Biochemist: The target is a HigA family addiction module antitoxin from Kingella, with this sequence: MNSLLSAEPIHAGVILKSELAARGWTQNDLADIINRPPKTINQIITGKMGITADTAMQLSYALGISAETWLNLQSRYQLSLLAAESDKYADELHAFWATKCTISNGA

The starting nanobody, numbered sequentially along its chain, is: EVQLVESGGGLVQPGGSLTLSCAASGFTFSSYVMAWYRQAPGKKRELVAYIFLSGLTFYMDSVKGRFTISRDNAKNSVYLQMNSLRAEDTAVYYCAKEVPPGGGGGDGGFDYWGQGTLVTVSS

Structural biologist: Every structure and binding outcome here comes from prediction, not measurement.

Biochemist: What does Val33→Ala do in the binder's CDR1?

Structural biologist: Val33 rests against target Ile65. The variant is predicted to bind more weakly than the start, our first baseline. It has no reliable pose, but alanine may be too short to keep that hydrophobic contact.

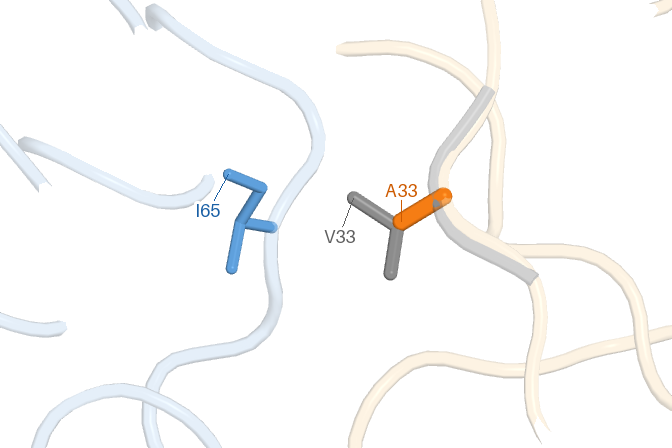
Val33→Ala laid onto the earlier pose near target Ile65, with the old side chain gray, the new one orange and target residues blue. Each close-up shows one of several predicted models, with close polar atoms joined by dashes; the text follows the consensus of the predictions, so the two can differ.

Biochemist: And Phe52→Tyr in CDR2?

Structural biologist: Phe52 sits among target Ile15, Glu19, Ile65, Thr69 and Leu73. The change is computed to be unfavorable. The binder's placement becomes uncertain, though a hydroxyl plausibly fits poorly in this largely nonpolar pocket.

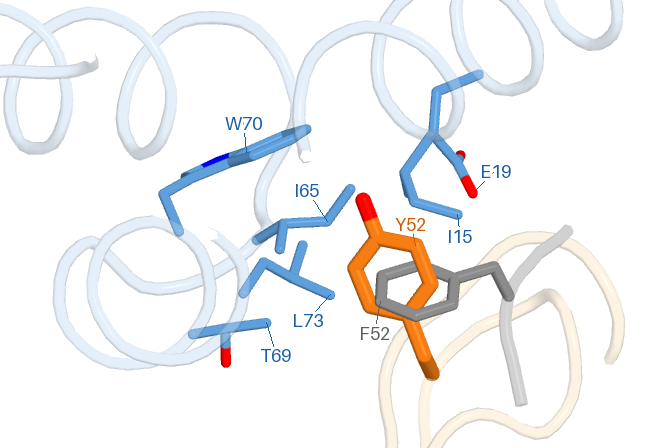
Phe52→Tyr among target Ile15, Glu19, Ile65, Thr69 and Leu73.

Biochemist: What about Glu98→Gln in CDR3?

Structural biologist: Glu98 touches target Ile65 and Ser66 and hydrogen-bonds to the latter's backbone. Predicted binding is weaker, with no dependable structure to inspect. A neutral amide may accept that bond less well than a carboxylate.

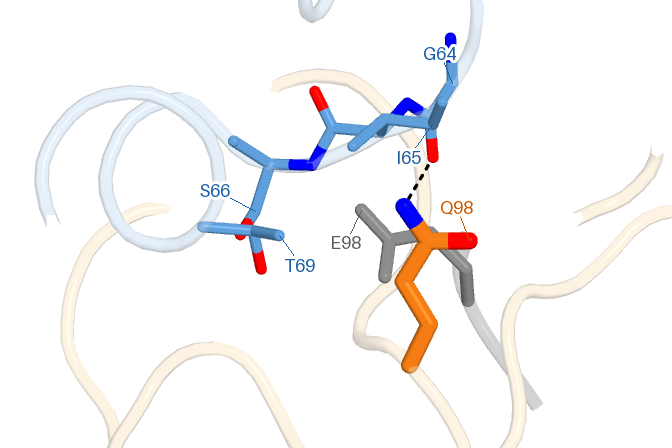
Glu98→Gln beside target Ile65, Ser66 and Thr69.

Biochemist: Further along CDR3, how does Gly109→Tyr fare?

Structural biologist: Gly109 only grazes target Ser66. The variant is predicted to bind more weakly and cannot be placed with confidence. Perhaps the loop needs glycine's small size or flexibility.

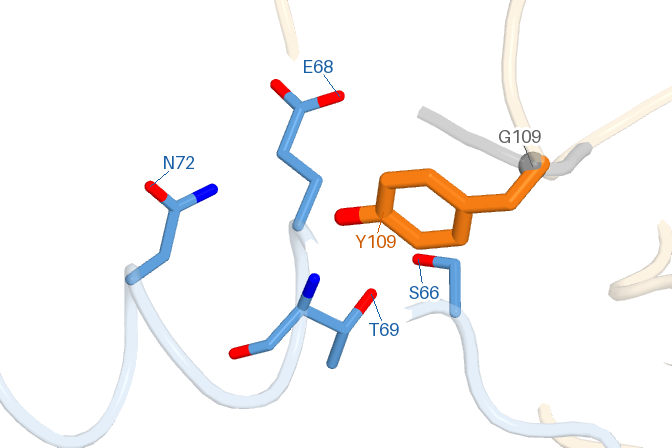
Gly109→Tyr laid onto the earlier pose near target Ser66, Glu68, Thr69 and Asn72.

Biochemist: And Tyr59→Trp in CDR2?

Structural biologist: Tyr59 has no consistent contact with the target. Tryptophan is computed to be unfavorable, so the start remains the baseline. No trustworthy pose emerges, and the contacts don't explain the loss.

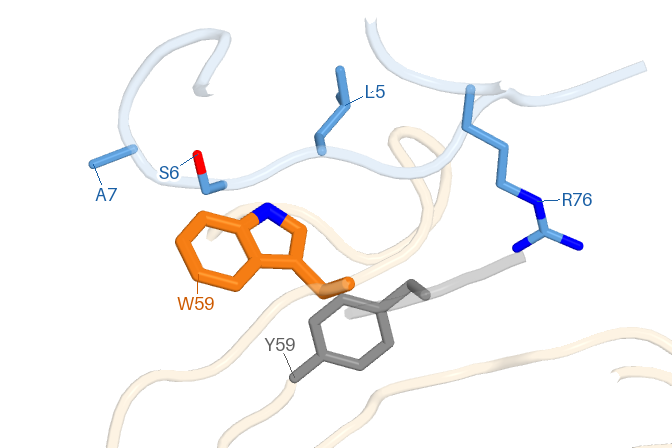
Tyr59→Trp with target Leu5, Ser6, Ala7 and Arg76.

Biochemist: What happens next door with Phe58→Tyr?

Structural biologist: Phe58 lies against target Leu73 and Arg76. This variant is predicted to bind more tightly and becomes the baseline. Tyrosine keeps both contacts, while binder Ser54 gains a hydrogen bond to target Ser18. A ring with a polar tip may suit this border between nonpolar and charged side chains.

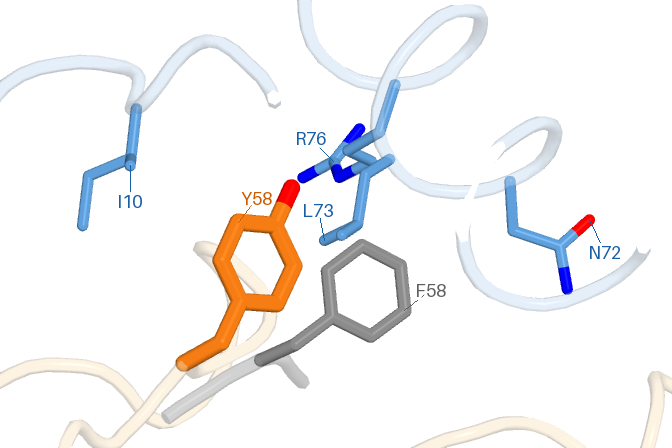
Phe58→Tyr beside target Ile10, Asn72, Leu73 and Arg76.

Biochemist: Staying in CDR2, what about Tyr50→Asn?

Structural biologist: Tyr50 leans on target Thr69 and Leu73. The change is computed to be unfavorable. Asparagine hardly reaches Thr69, and the pose shifts. Despite new contacts with target Arg23 and Arg76, binder Phe52 leaves Thr69 and Leu73, and the bond to target Ser18 disappears. The ring probably helps seat CDR2.

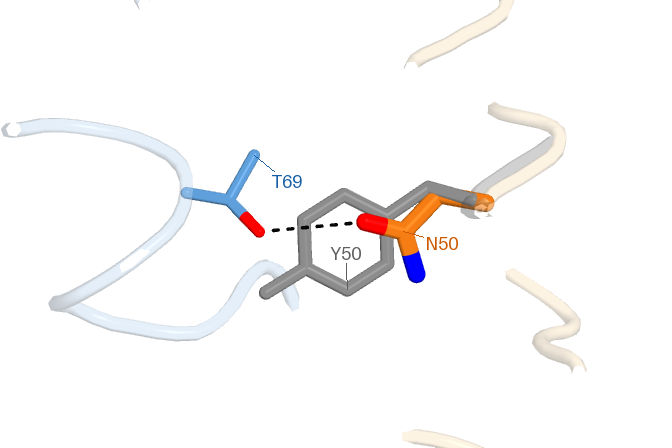
Tyr50→Asn near target Thr69, with the old binder laid onto the new pose.

Biochemist: How does Glu98→Asp compare with the baseline?

Structural biologist: Glu98 now touches target Ile65 and Ser66, hydrogen-bonding to Thr69 and to Ser66's backbone and side chain. With aspartate the binder is predicted to bind more tightly, so it carries forward. Those bonds persist without the Ile65 contact, and binder Leu47 meets target Arg76. A shorter carboxylate may make the same bonds with less flexibility to lose.

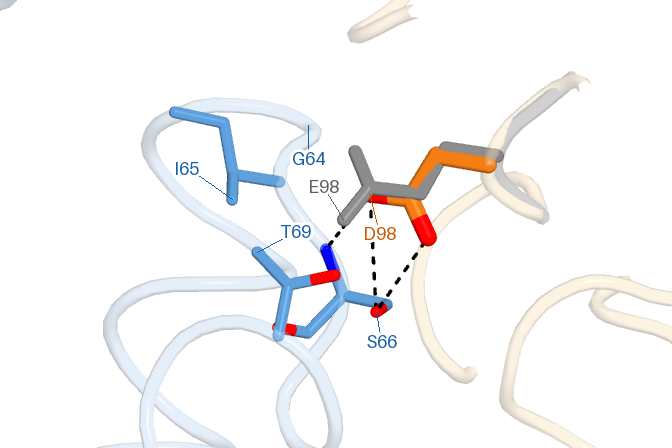
Glu98→Asp beside target Ile65, Ser66 and Thr69.

Biochemist: What does Gly109→Asn do?

Structural biologist: Here Gly109 just brushes target Glu68. Predicted binding weakens. Asparagine finds no lasting partner, and binder Leu47 loses target Arg76, so the side chain may disturb the loop while adding nothing.

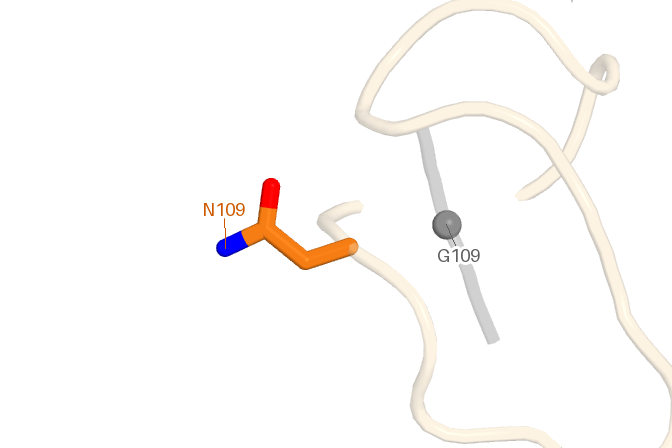
Gly109→Asn, with the old binder laid onto the new pose.

Biochemist: And Tyr50→Ser?

Structural biologist: In this baseline Tyr50 contacts target Leu73. The variant is predicted to bind far more weakly, and its pose is unresolved. As with asparagine, losing the aromatic surface is the likely cause.

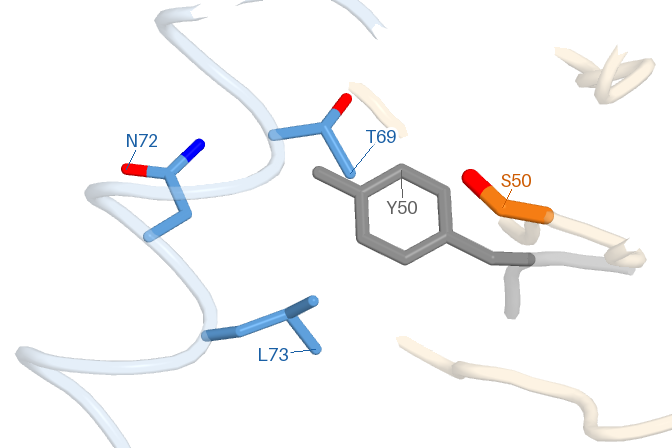
Tyr50→Ser near target Thr69, Asn72 and Leu73.

Biochemist: What about Pro101→Ala in CDR3?

Structural biologist: Pro101 rests on target Ser60, Tyr61 and Gly64. The change is computed to be favorable and joins the baseline. Alanine touches target Met57, and its backbone hydrogen-bonds to Ser60. Binder Tyr50 gains a hydrogen bond to target Asn72, while binder Phe52 and Pro100 meet target Glu19 and Gly64, respectively. Removing proline frees a backbone NH and may let the loop settle.

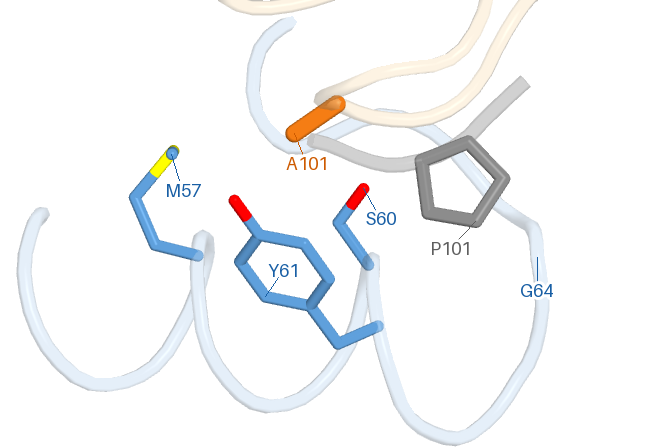
Pro101→Ala with target Met57, Ser60, Tyr61 and Gly64.

Biochemist: How does Tyr58→Asp turn out?

Structural biologist: Tyr58 lies along target Leu73 and Arg76. This variant is predicted to bind more weakly. Aspartate still touches Leu73 and forms a salt bridge with Arg76, and its neighbors gain contacts, but binder Ser54 loses its bond to target Ser18. The charge pair probably cannot repay losing the ring and stripping water from a carboxylate.

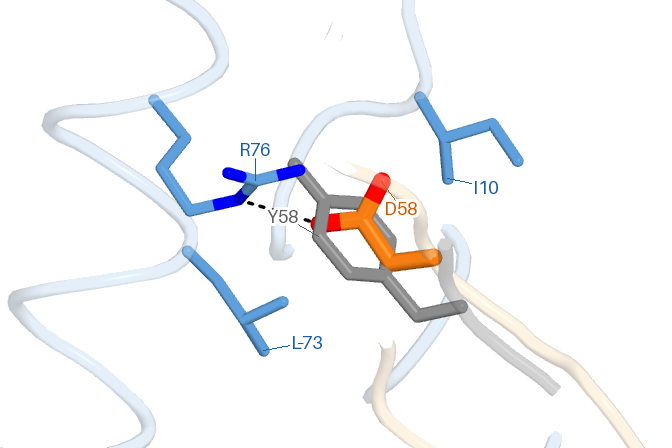
Tyr58→Asp beside target Ile10, Leu73 and Arg76.

Biochemist: Back in CDR3, what does Pro100→Gln do?

Structural biologist: Pro100 sits against target Gly64. Glutamine is computed to be unfavorable. It scarcely meets Gly64, and binder Ala101 loses its hold on target Met57 and Ser60, suggesting that a long side chain displaces the loop.

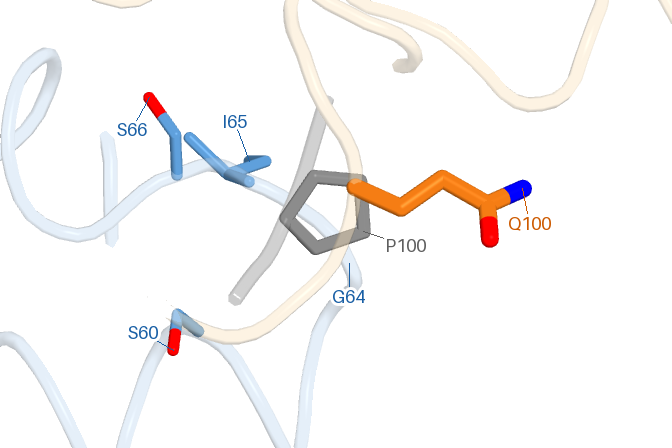
Pro100→Gln near target Ser60, Gly64, Ile65 and Ser66.

Biochemist: And Pro100→Gly?

Structural biologist: Starting from the same contact with target Gly64, this variant is predicted to bind more tightly and becomes the baseline. Gly100 hydrogen-bonds to target Ser66, backbone to backbone. Binder Ala101 again loses its contacts, but neighboring Gly102 takes over bonding to target Ser60, and binder Val99 and Leu56 reach target Ser66 and Ser18, respectively. Glycine probably lets the main chain approach more closely.

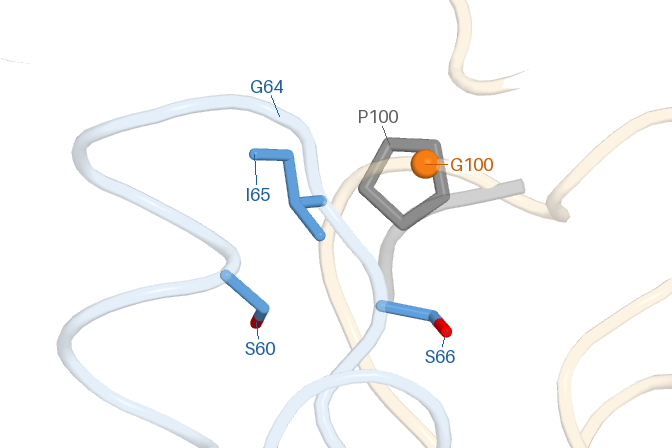
Pro100→Gly near target Ser60, Gly64, Ile65 and Ser66.

Biochemist: What about the adjacent Val99→Ser?

Structural biologist: Val99 leans on target Ser66. Predicted binding is about the same, so valine stays. Serine only skims Ser66, binder Tyr50 loses its bond to target Asn72, and binder Phe52 leaves target Ile65. The contacts don't explain why this costs so little.

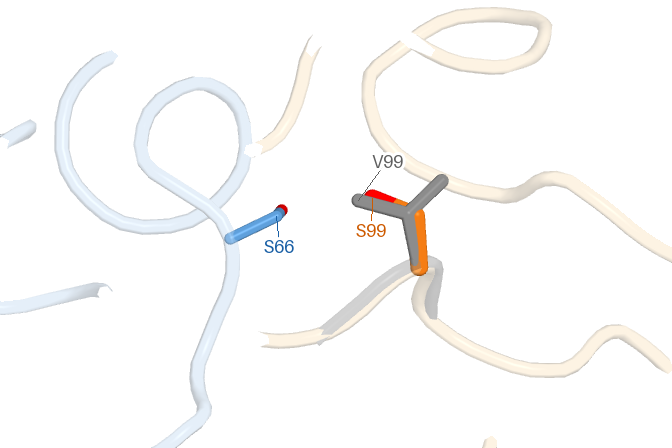
Val99→Ser beside target Ser66.

Biochemist: How does Leu56→Ile fare in CDR2?

Structural biologist: Leu56 covers Val14, Ile15 and Ser18 on a target helix. The change is computed to be favorable and is kept. Isoleucine touches the same residues, so the contacts offer no clear explanation, though its branching may fit the helix more snugly.

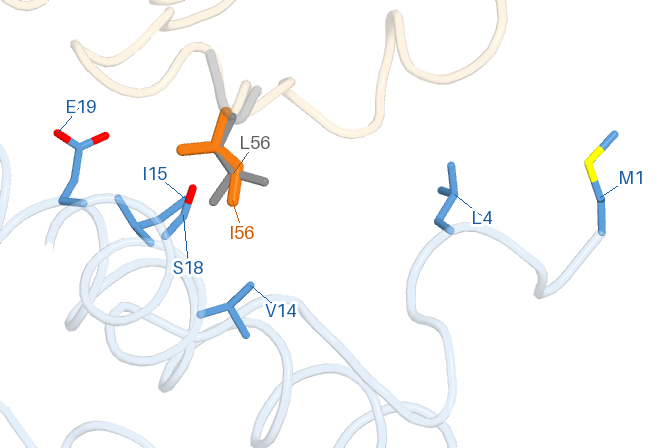
Leu56→Ile with target Val14, Ile15, Ser18 and Glu19.

Biochemist: And Phe52→Val?

Structural biologist: Phe52 spans target Ile15, Ile65, Thr69 and Leu73. The variant is predicted to bind far more weakly. Valine reaches only Ile15, binder Tyr58 loses target Ile10 and Leu73, and target Asn72 bonds to binder Gly108 in place of Tyr50. Valine probably underfills the pocket, loosening the neighboring rings.

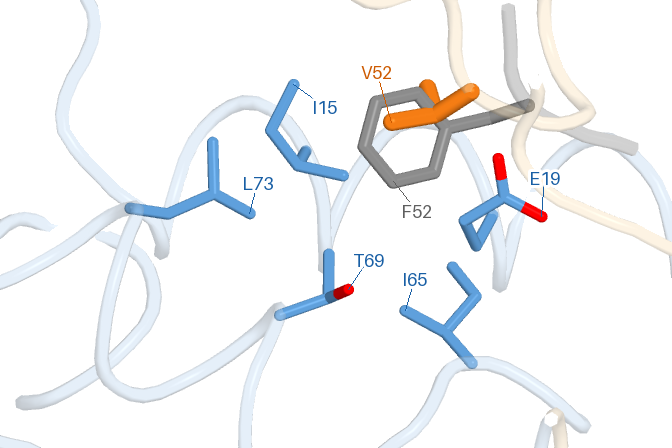
Phe52→Val among target Ile15, Glu19, Ile65, Thr69 and Leu73.

Biochemist: What does Tyr50→Trp do?

Structural biologist: Tyr50 contacts target Thr69 and Leu73 and hydrogen-bonds to Asn72. The change is computed to be roughly neutral, and tyrosine stays. Tryptophan lies against Asn72 and Leu73, while the backbone of binder Gly108 bonds to Asn72. Either large ring seems able to supply the packing that asparagine and serine cannot.

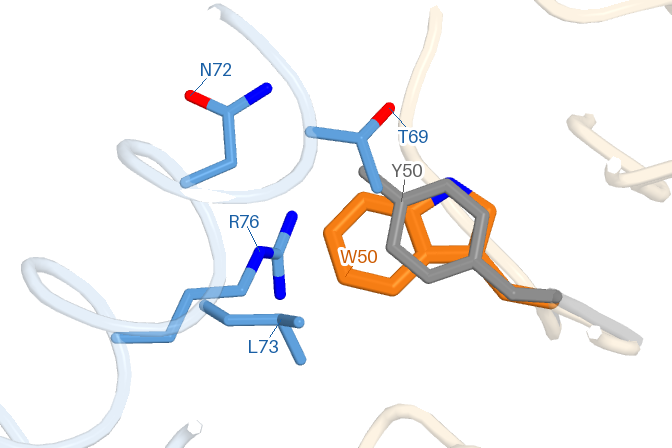
Tyr50→Trp near target Thr69, Asn72, Leu73 and Arg76.

Biochemist: What about Gly109→Leu?

Structural biologist: Gly109 lightly brushes target Ser66 and Glu68. The variant is predicted to bind more weakly. Leucine makes no stable target contact, and binder Val99 loses Ser66. Together with tyrosine and asparagine, this suggests that the loop's shape depends on glycine.

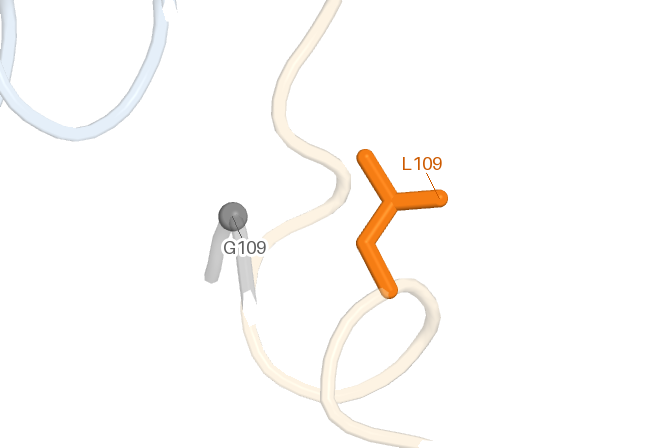
Gly109→Leu, with the old binder laid onto the new pose.

Biochemist: Which design comes out best overall?

Structural biologist: The one combining Leu56→Ile, Phe58→Tyr, Glu98→Asp, Pro100→Gly and Pro101→Ala. It is predicted to bind far more tightly than the start, with a confidently modeled interface. Its sequence is: EVQLVESGGGLVQPGGSLTLSCAASGFTFSSYVMAWYRQAPGKKRELVAYIFLSGITYYMDSVKGRFTISRDNAKNSVYLQMNSLRAEDTAVYYCAKDVGAGGGGGDGGFDYWGQGTLVTVSS

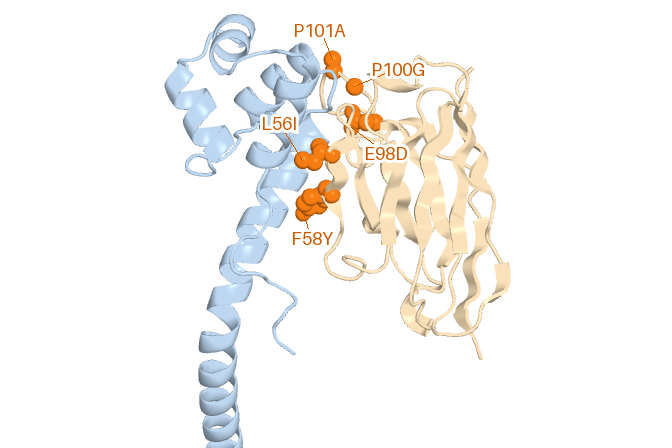
The final complex, with the target pale blue, the binder pale orange and side chains that differ from the start as orange spheres.

Biochemist: So what does this target want from a binder?

Structural biologist: The predictions favor hydrophobic cover over target Ile15, Ile65, Thr69 and Leu73. On the binder, that means phenylalanine at 52, tyrosine or tryptophan at 50 and tyrosine at 58, flanked by Val33 and Ile56. At the edge, binder Ser54 hydrogen-bonds to target Ser18 and Glu19.

In CDR3 they favor a short carboxylate, Asp98, bonding to target Ser66 and Thr69, and small residues in place of proline at 100 and 101. Much of this loop's grip comes from its backbone, with binder Gly100 bonding to target Ser66, Gly102 to target Ser60 and Ala67, and Gly104 to target Glu68.

They disfavor shrinking binder positions 33, 50 or 52, adding a hydroxyl at 52, and placing aspartate at 58, even with its salt bridge. Tryptophan at 59, glutamine at 98 or 100 and every replacement tried for Gly109 are also computed to be unfavorable.